# Fitting a nanobody to 4-carboxymuconolactone decarboxylase

This site on bacterial 4-carboxymuconolactone decarboxylase poses a problem of mixed chemistry. A helix near the N-terminus presents valine, phenylalanine and leucine side chains among polar and charged neighbors, and a nearby loop adds more charge. A binder must cover the nonpolar patch without cutting those polar groups off from water or other hydrogen-bond partners.

Nothing here comes from measurement; every structure and every effect on binding is predicted.

Target sequence: MSNDKSDNVFFDLGLQVRKEVLGAAYVDNTLNQSSDFDREFQRWITSTAWGAIWGRTELSLRDRSLITITQLASLGNLEELALHLRATKNTGLSKSDVKEALMQVGVYSGVPAANAAFRIAKKVFEEMED

Starting nanobody: QVQLVESGGGLVQAGGSLRLSCAASGSTSNIRLIGWYRQAPGKQRELVAAILSDGRAVYGDFVKGRFTISRGNAKNTVYLQMNSLSVEDTAVYYCAALDLKSLDDPKVYWGQGTQVTVSS

Predicted starting complex, target first:
Amino acid sequence: MSNDKSDNVFFDLGLQVRKEVLGAAYVDNTLNQSSDFDREFQRWITSTAWGAIWGRTELSLRDRSLITITQLASLGNLEELALHLRATKNTGLSKSDVKEALMQVGVYSGVPAANAAFRIAKKVFEEMED
Amino acid sequence: QVQLVESGGGLVQAGGSLRLSCAASGSTSNIRLIGWYRQAPGKQRELVAAILSDGRAVYGDFVKGRFTISRGNAKNTVYLQMNSLSVEDTAVYYCAALDLKSLDDPKVYWGQGTQVTVSS
Repeated sequence: MSNDKSDNVFFDLGLQVRKEVLGAAYVDNTLNQSSDFDREFQRWITSTAWGAIWGRTELSLRDRSLITITQLASLGNLEELALHLRATKNTGLSKSDVKEALMQVGVYSGVPAANAAFRIAKKVFEEMED
Repeated sequence: QVQLVESGGGLVQAGGSLRLSCAASGSTSNIRLIGWYRQAPGKQRELVAAILSDGRAVYGDFVKGRFTISRGNAKNTVYLQMNSLSVEDTAVYYCAALDLKSLDDPKVYWGQGTQVTVSS
């Protein structure tokens, strides 16, 4: 049985968690740019990914951020990887933490994936220093 | 199981104030969010205010600073102070609590609702 009214509560939690991880300015801009074409999808990922998974407290936001970075690097999702590398300032991962994670990616997912991820991480971290 | 019991609704003149309360009992340790939603006839249920487990409060855009959510001393009670009420605030106000303990059975608990009616 669907609990349609309860979907709003998952969305409200998810929105707060999403802002905490990715930054309020980024999230506000993303939602302001949405249209009839993708608004439902944006609300759905806010409720599901951010509300139902990231909103869980069994792992810290730091731990979830670390897991996410390794998954994106291993799968070659480089645009999303760059977004989550910028998020490390909010989730508490240091450049040293990211370096160790990407070395782990090299061992278990292969050197080419790790090389691509290191190139993106260098670029993102240089941009964040400005 | 979480039980939510609301009180404080009623009839009020435009410009007036009301204070709603919600008492939560039962297995409350995993509540990630607790707060208030409202629904007017023919409209979708919408967020009024909520307190996250870390103490941050969030408000619906229509609130515009008129309402304040707070926790009671026991932490199992939340209050909604509603000031500067207008006819558009007439609705049934529901307490809601979100429990994220289990993916297989994530729970949103709802109170029975309390009517707020604002007369002009």

Residues are numbered sequentially along each chain, not by an antibody convention. In the starting model, the binder's Leu33 in CDR1 and Leu98, Leu100, Pro106 and Val108 in CDR3 cover the patch formed by target Val9, Phe10 and Leu13. Tyr37, in the binder's framework, forms a hydrogen bond with target Asp12. Each trial edits the best design so far and is compared with it.

## Trial 1: Ser102Trp/Pro106Met

The modeled complex suggests that Ser102Trp/Pro106Met loosens binding relative to the starting design. Beforehand, binder Ser102 only grazes target Arg56, while Pro106 rests against target Phe10. The variant has no reliable placement, so its contacts are unknown. Added bulk or the loss of proline's rigidity could unsettle CDR3, but the two edits cannot be separated.

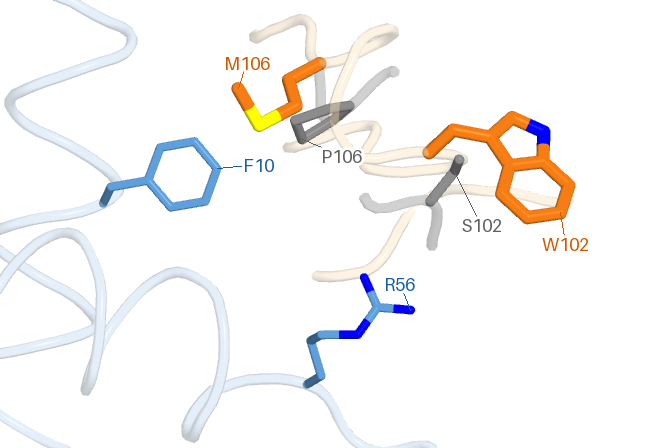
Pro106Met and Ser102Trp, with old side chains in gray, new ones in orange, and target Phe10 and Arg56 in blue. Here and below, any dashes link polar atoms that lie close in one sampled model; the description keeps to bonds found in a majority of the models.

## Trial 2: Val58Asn/Leu98Tyr

With Val58Asn/Leu98Tyr, the binder likely ranks below the starting design. Val58 in CDR2 originally lies against target Gln16, and Leu98 reaches target Val9, Phe10 and Leu13. Both edits put polar groups where hydrocarbon made contact, which may be costly, though the variant's position is too uncertain to confirm this.

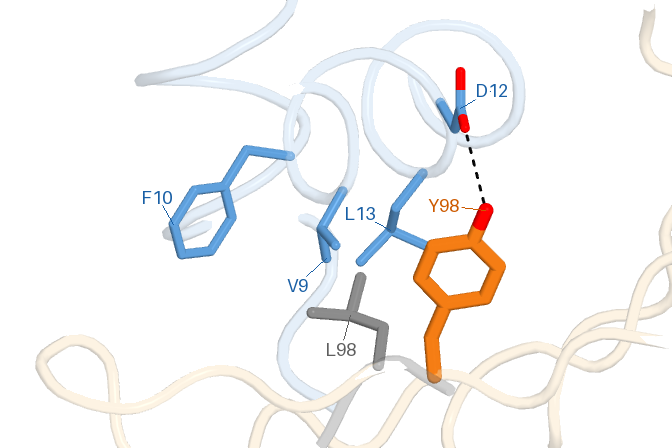
Leu98Tyr beside target Val9, Phe10, Asp12 and Leu13.

## Trial 3: Leu33Ile

Once Leu33Ile is introduced, the interaction with the target is predicted to weaken. Binder Leu33 sits against target Asp12 and Leu13, and no dependable arrangement emerges for its replacement. Isoleucine is just as large and nonpolar but branches closer to the backbone, so shape probably matters here.

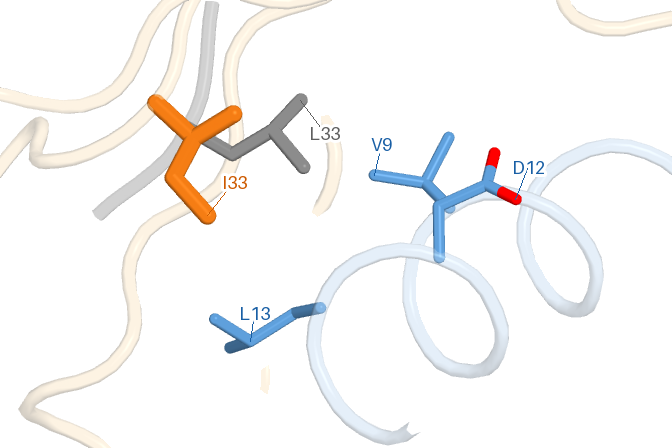
Leu33Ile laid onto the earlier design's pose, with target Val9, Asp12 and Leu13.

## Trial 4: Val108Glu

Checked in silico, Val108Glu looks like a downgrade. The binder's valine touches target Ser6, Val9 and Phe10, whereas the glutamate cannot be placed with confidence. A plausible reason for the loss is that a carboxylate sheds water at a cost that a largely nonpolar surface cannot repay.

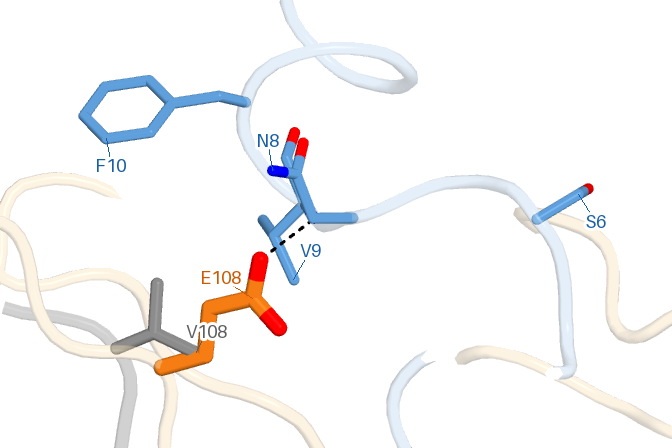
Val108Glu with target Ser6, Asn8, Val9 and Phe10.

## Trial 5: Leu98Gln

Modeling suggests that Leu98Gln loosens binding compared with the starting design. Leucine spans target Val9, Phe10 and Leu13; the glutamine variant's contacts are unresolved. Those target side chains offer an amide no hydrogen-bond partners, which suggests that binder position 98 needs nonpolar character.

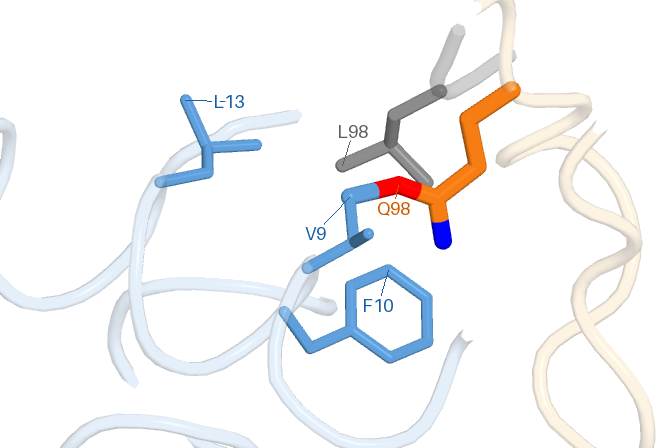
Leu98Gln with target Val9, Phe10 and Leu13.

## Trial 6: Leu98Phe

With Leu98Phe, the binder likely ranks alongside the starting design. The ring keeps contact with target Val9 but gives up Phe10 and Leu13, and the nanobody shifts. Binder Arg32 moves from target Thr57 to the like-charged target Arg56, while binder Leu52 picks up Thr57. Binder Leu100 loses its backbone hydrogen bond to target Arg56, and binder Asp54 escapes the negative charge of target Glu20.

These gains and losses may cancel, and position 98 seems to tolerate a nonpolar replacement better than a polar one. The edit is not kept.

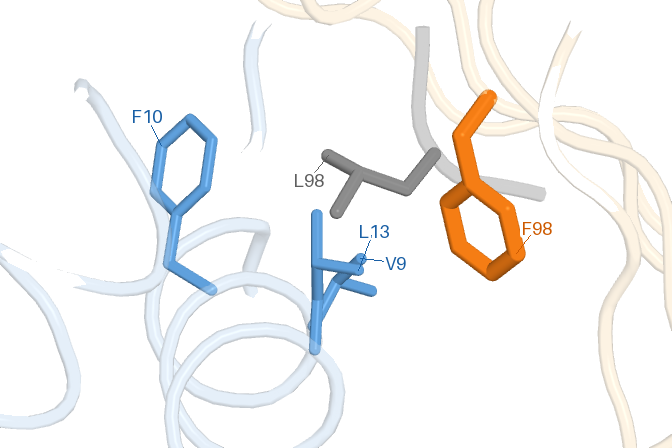
Leu98Phe with target Val9, Phe10 and Leu13.

## Trial 7: Ser53Asn/Pro106Ser

Once Ser53Asn/Pro106Ser is introduced, the predicted interaction strengthens. In CDR2, Ser53 has no consistent partner, whereas the longer Asn53 touches target Thr57 and forms a hydrogen bond with it. In CDR3, Ser106 retains proline's contact with target Phe10.

The nanobody also shifts, bringing its Tyr37 against target Asp12 and its Leu52 against target Thr57. Binder Arg32 leaves Thr57 and nears target Arg56, binder Arg45 comes off target Lys5, and binder Asp54 moves away from target Glu20. Either edit could drive the gain, perhaps through this reseating. Both are carried forward in the best design so far.

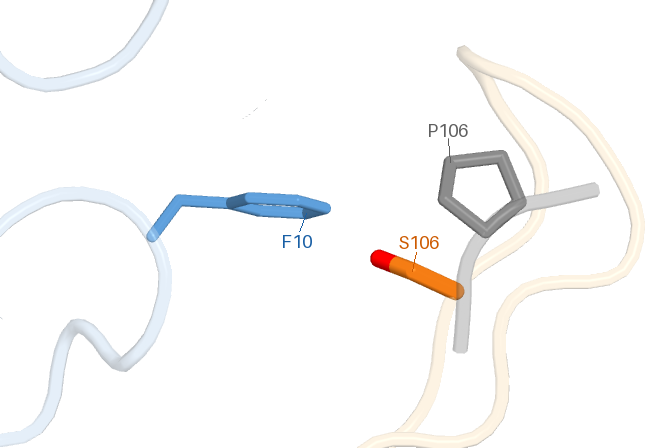
Pro106Ser beside target Phe10.

## Trial 8: Arg56Ala/Val108Lys

Evaluated computationally, Arg56Ala/Val108Lys looks like a major downgrade. In the best design so far, the binder's Arg56, in CDR2, leans on target Leu61, and its Val108 on target Val9. The variant finds no convincing fit. Alanine removes most of one contacting side chain and lysine brings charge to the nonpolar patch, so either or both could be responsible.

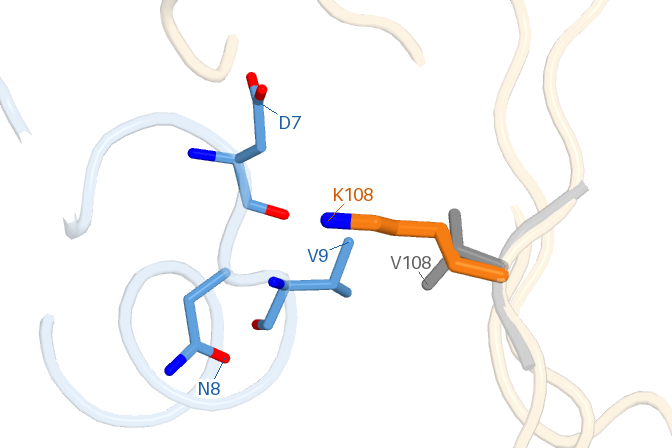
Val108Lys laid onto the earlier design's pose, with target Asp7, Asn8 and Val9.

## Trial 9: Arg56Tyr

The modeled complex suggests that Arg56Tyr greatly loosens binding versus the best design so far. Binder Arg56 contacts target Leu61, and in the starting model it forms a salt bridge with target Glu20. Tyrosine's contacts cannot be read reliably. A rigid, neutral ring may be a poor substitute for arginine's flexible reach or its charge.

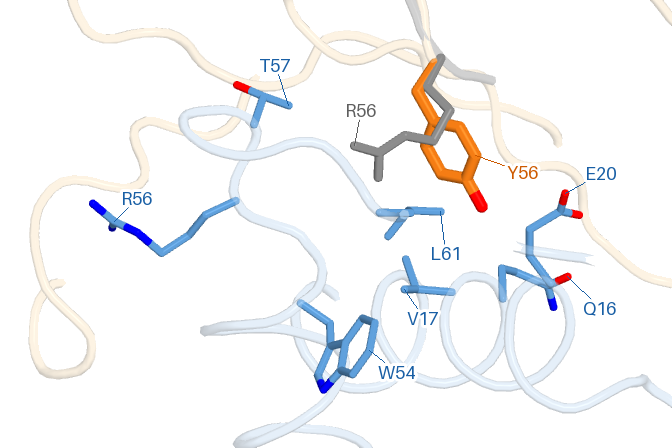
Binder Arg56Tyr amid target residues including Gln16, Glu20, Thr57 and Leu61.

## Trial 10: Asp54Ser

With Asp54Ser, the binder likely ranks far below the best design so far. Asp54 in CDR2 rests against target Thr57, and the serine variant yields no trustworthy complex. That contact alone hardly explains so large a drop; the aspartate might also support the shape of its own loop.

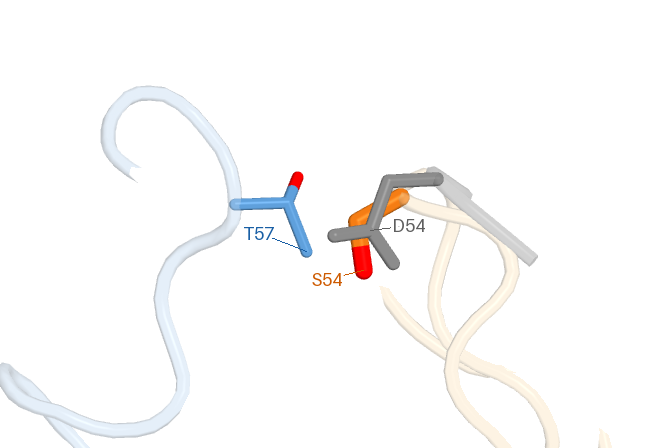
Asp54Ser laid onto the earlier design's pose, beside target Thr57.

## Trial 11: Leu100Gln

With Leu100Gln in place, the interaction is predicted to strengthen. Both the old and the new CDR3 side chain lie against target Phe10, so the contacts do not explain the gain. Possibly this position sits at the rim of the patch, where glutamine's methylene groups can touch the ring while its amide stays in water. The edit joins Ser53Asn/Pro106Ser in the best design so far.

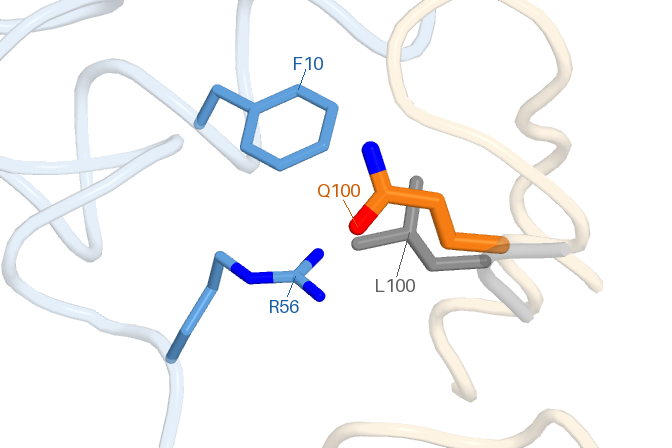
Leu100Gln with target Phe10 and Arg56.

## Trial 12: Ser106Arg

In silico, Ser106Arg looks like a step down. Arginine preserves serine's hydrogen bond to target Ser6 and its contact with target Phe10, and adds packing against Ser6 and a salt bridge to target Asp7. Elsewhere, binder Trp110 loses touch with target Asn3. Accommodating a long side chain may cost more than the salt bridge returns, a reminder that extra contacts need not improve a design.

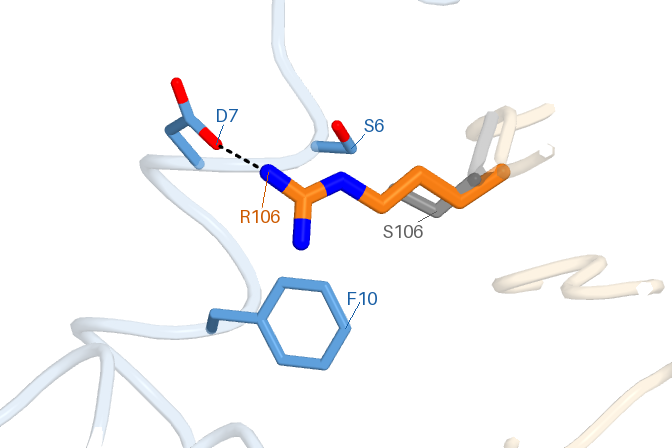
Ser106Arg with target Ser6, Asp7 and Phe10.

## Trial 13: Ser106Leu

The model indicates that Ser106Leu loosens binding relative to the best design so far. Leucine still meets target Phe10 but lacks the hydrogen bond to target Ser6. Binder Leu98 loses target Val9, and binder Trp110 trades target Asn3 for Lys5. Since arginine keeps the hydrogen bond and also falls short, bulk is the likelier shared problem at position 106.

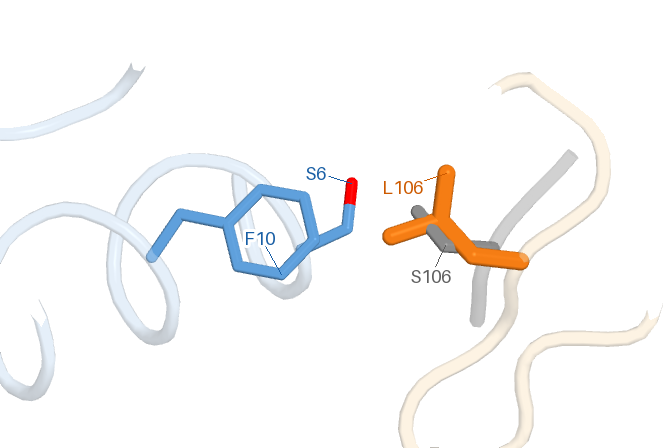
Ser106Leu with target Ser6 and Phe10.

## Trial 14: Asn53Tyr/Leu103Phe

With Asn53Tyr/Leu103Phe, the binder is expected to rank below the best design so far. By this stage binder Asn53 only brushes target Thr57, and tyrosine does no more. In CDR3, Leu103 skims target Ala52, Ile53 and Arg56, while phenylalanine settles against Ile53. These contacts reveal neither the cause of the loss nor which edit is responsible.

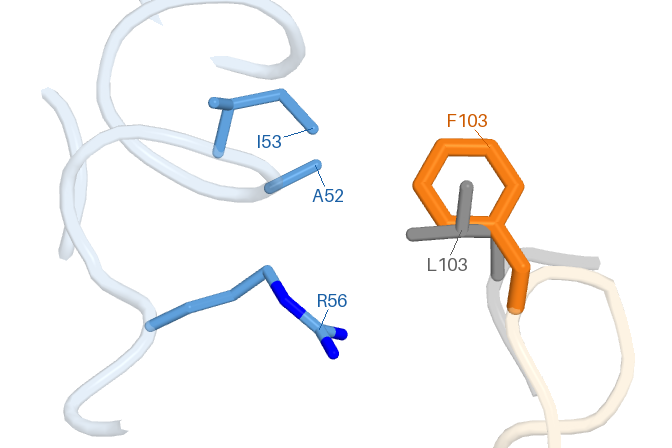
Leu103Phe with target Ala52, Ile53 and Arg56.

## Trial 15: Arg32Lys/Val108Glu

Once Arg32Lys/Val108Glu is introduced, the computed interaction weakens sharply. In CDR1, Lys32 keeps arginine's salt bridge to target Glu58 and avoids the nearby positive charge of target Arg56. Binder Glu108 still touches target Ser6 and Val9 but loses valine's backbone-to-backbone hydrogen bond with target Asn3. The hydrogen bond between binder Ser106 and target Ser6 also disappears. These losses and trial 4 cast suspicion on the glutamate, though Arg32Lys is never tested alone.

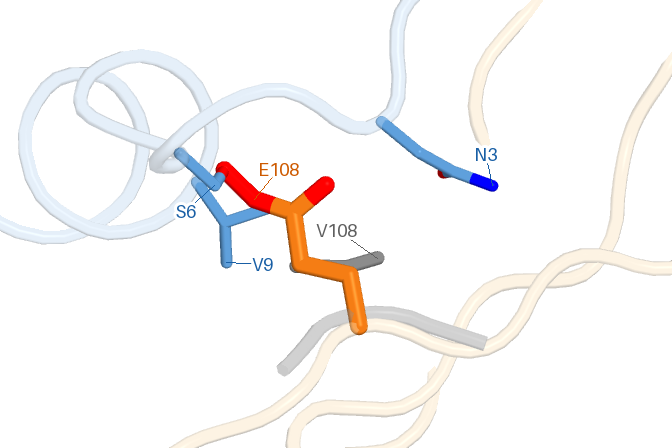
Val108Glu with target Asn3, Ser6 and Val9.

## The resulting design and what the target wants

The best design overall carries Ser53Asn/Leu100Gln/Pro106Ser. It is predicted to be a far better binder than the starting nanobody, and its interface is modeled with moderate confidence.

Final sequence: QVQLVESGGGLVQAGGSLRLSCAASGSTSNIRLIGWYRQAPGKQRELVAAILNDGRAVYGDFVKGRFTISRGNAKNTVYLQMNSLSVEDTAVYYCAALDQKSLDDSKVYWGQGTQVTVSS

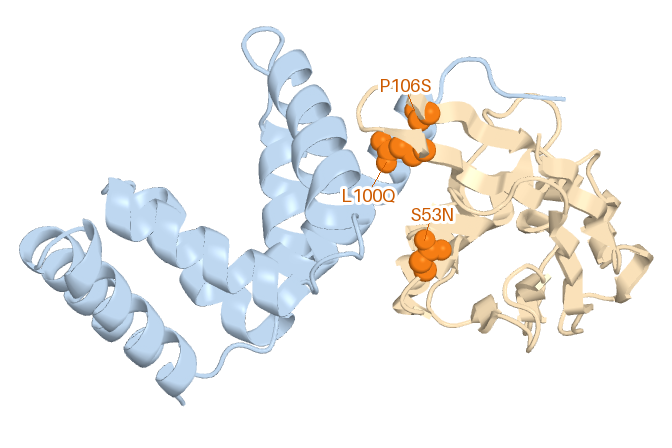
The whole final complex, with the target in pale blue, the binder in pale orange and the side chains that differ from the start as orange spheres.

The predictions favor a nonpolar center, with binder Leu33, Leu52 and Val58 on target Leu13, binder Leu98 on target Val9 and Phe10, and binder Val108 on target Ser6 and Val9. Beside target Phe10 they favor the neutral, polar Gln100 and the small Ser106, which forms a hydrogen bond with target Ser6.

Around that center, the favored binder keeps Asp54 against target Thr57, Arg56 against target Leu61 and Arg32 paired with target Glu58. Its framework contributes too: Tyr37 bonds to target Asp12, Asp61 pairs with target Lys19, and Tyr94 and Trp110 meet the target's N-terminus.

On the binder, the predictions argue against polar side chains at 98, charge at 108, bulk at 106 and isoleucine at 33, and strongly against serine at 54 or tyrosine at 56.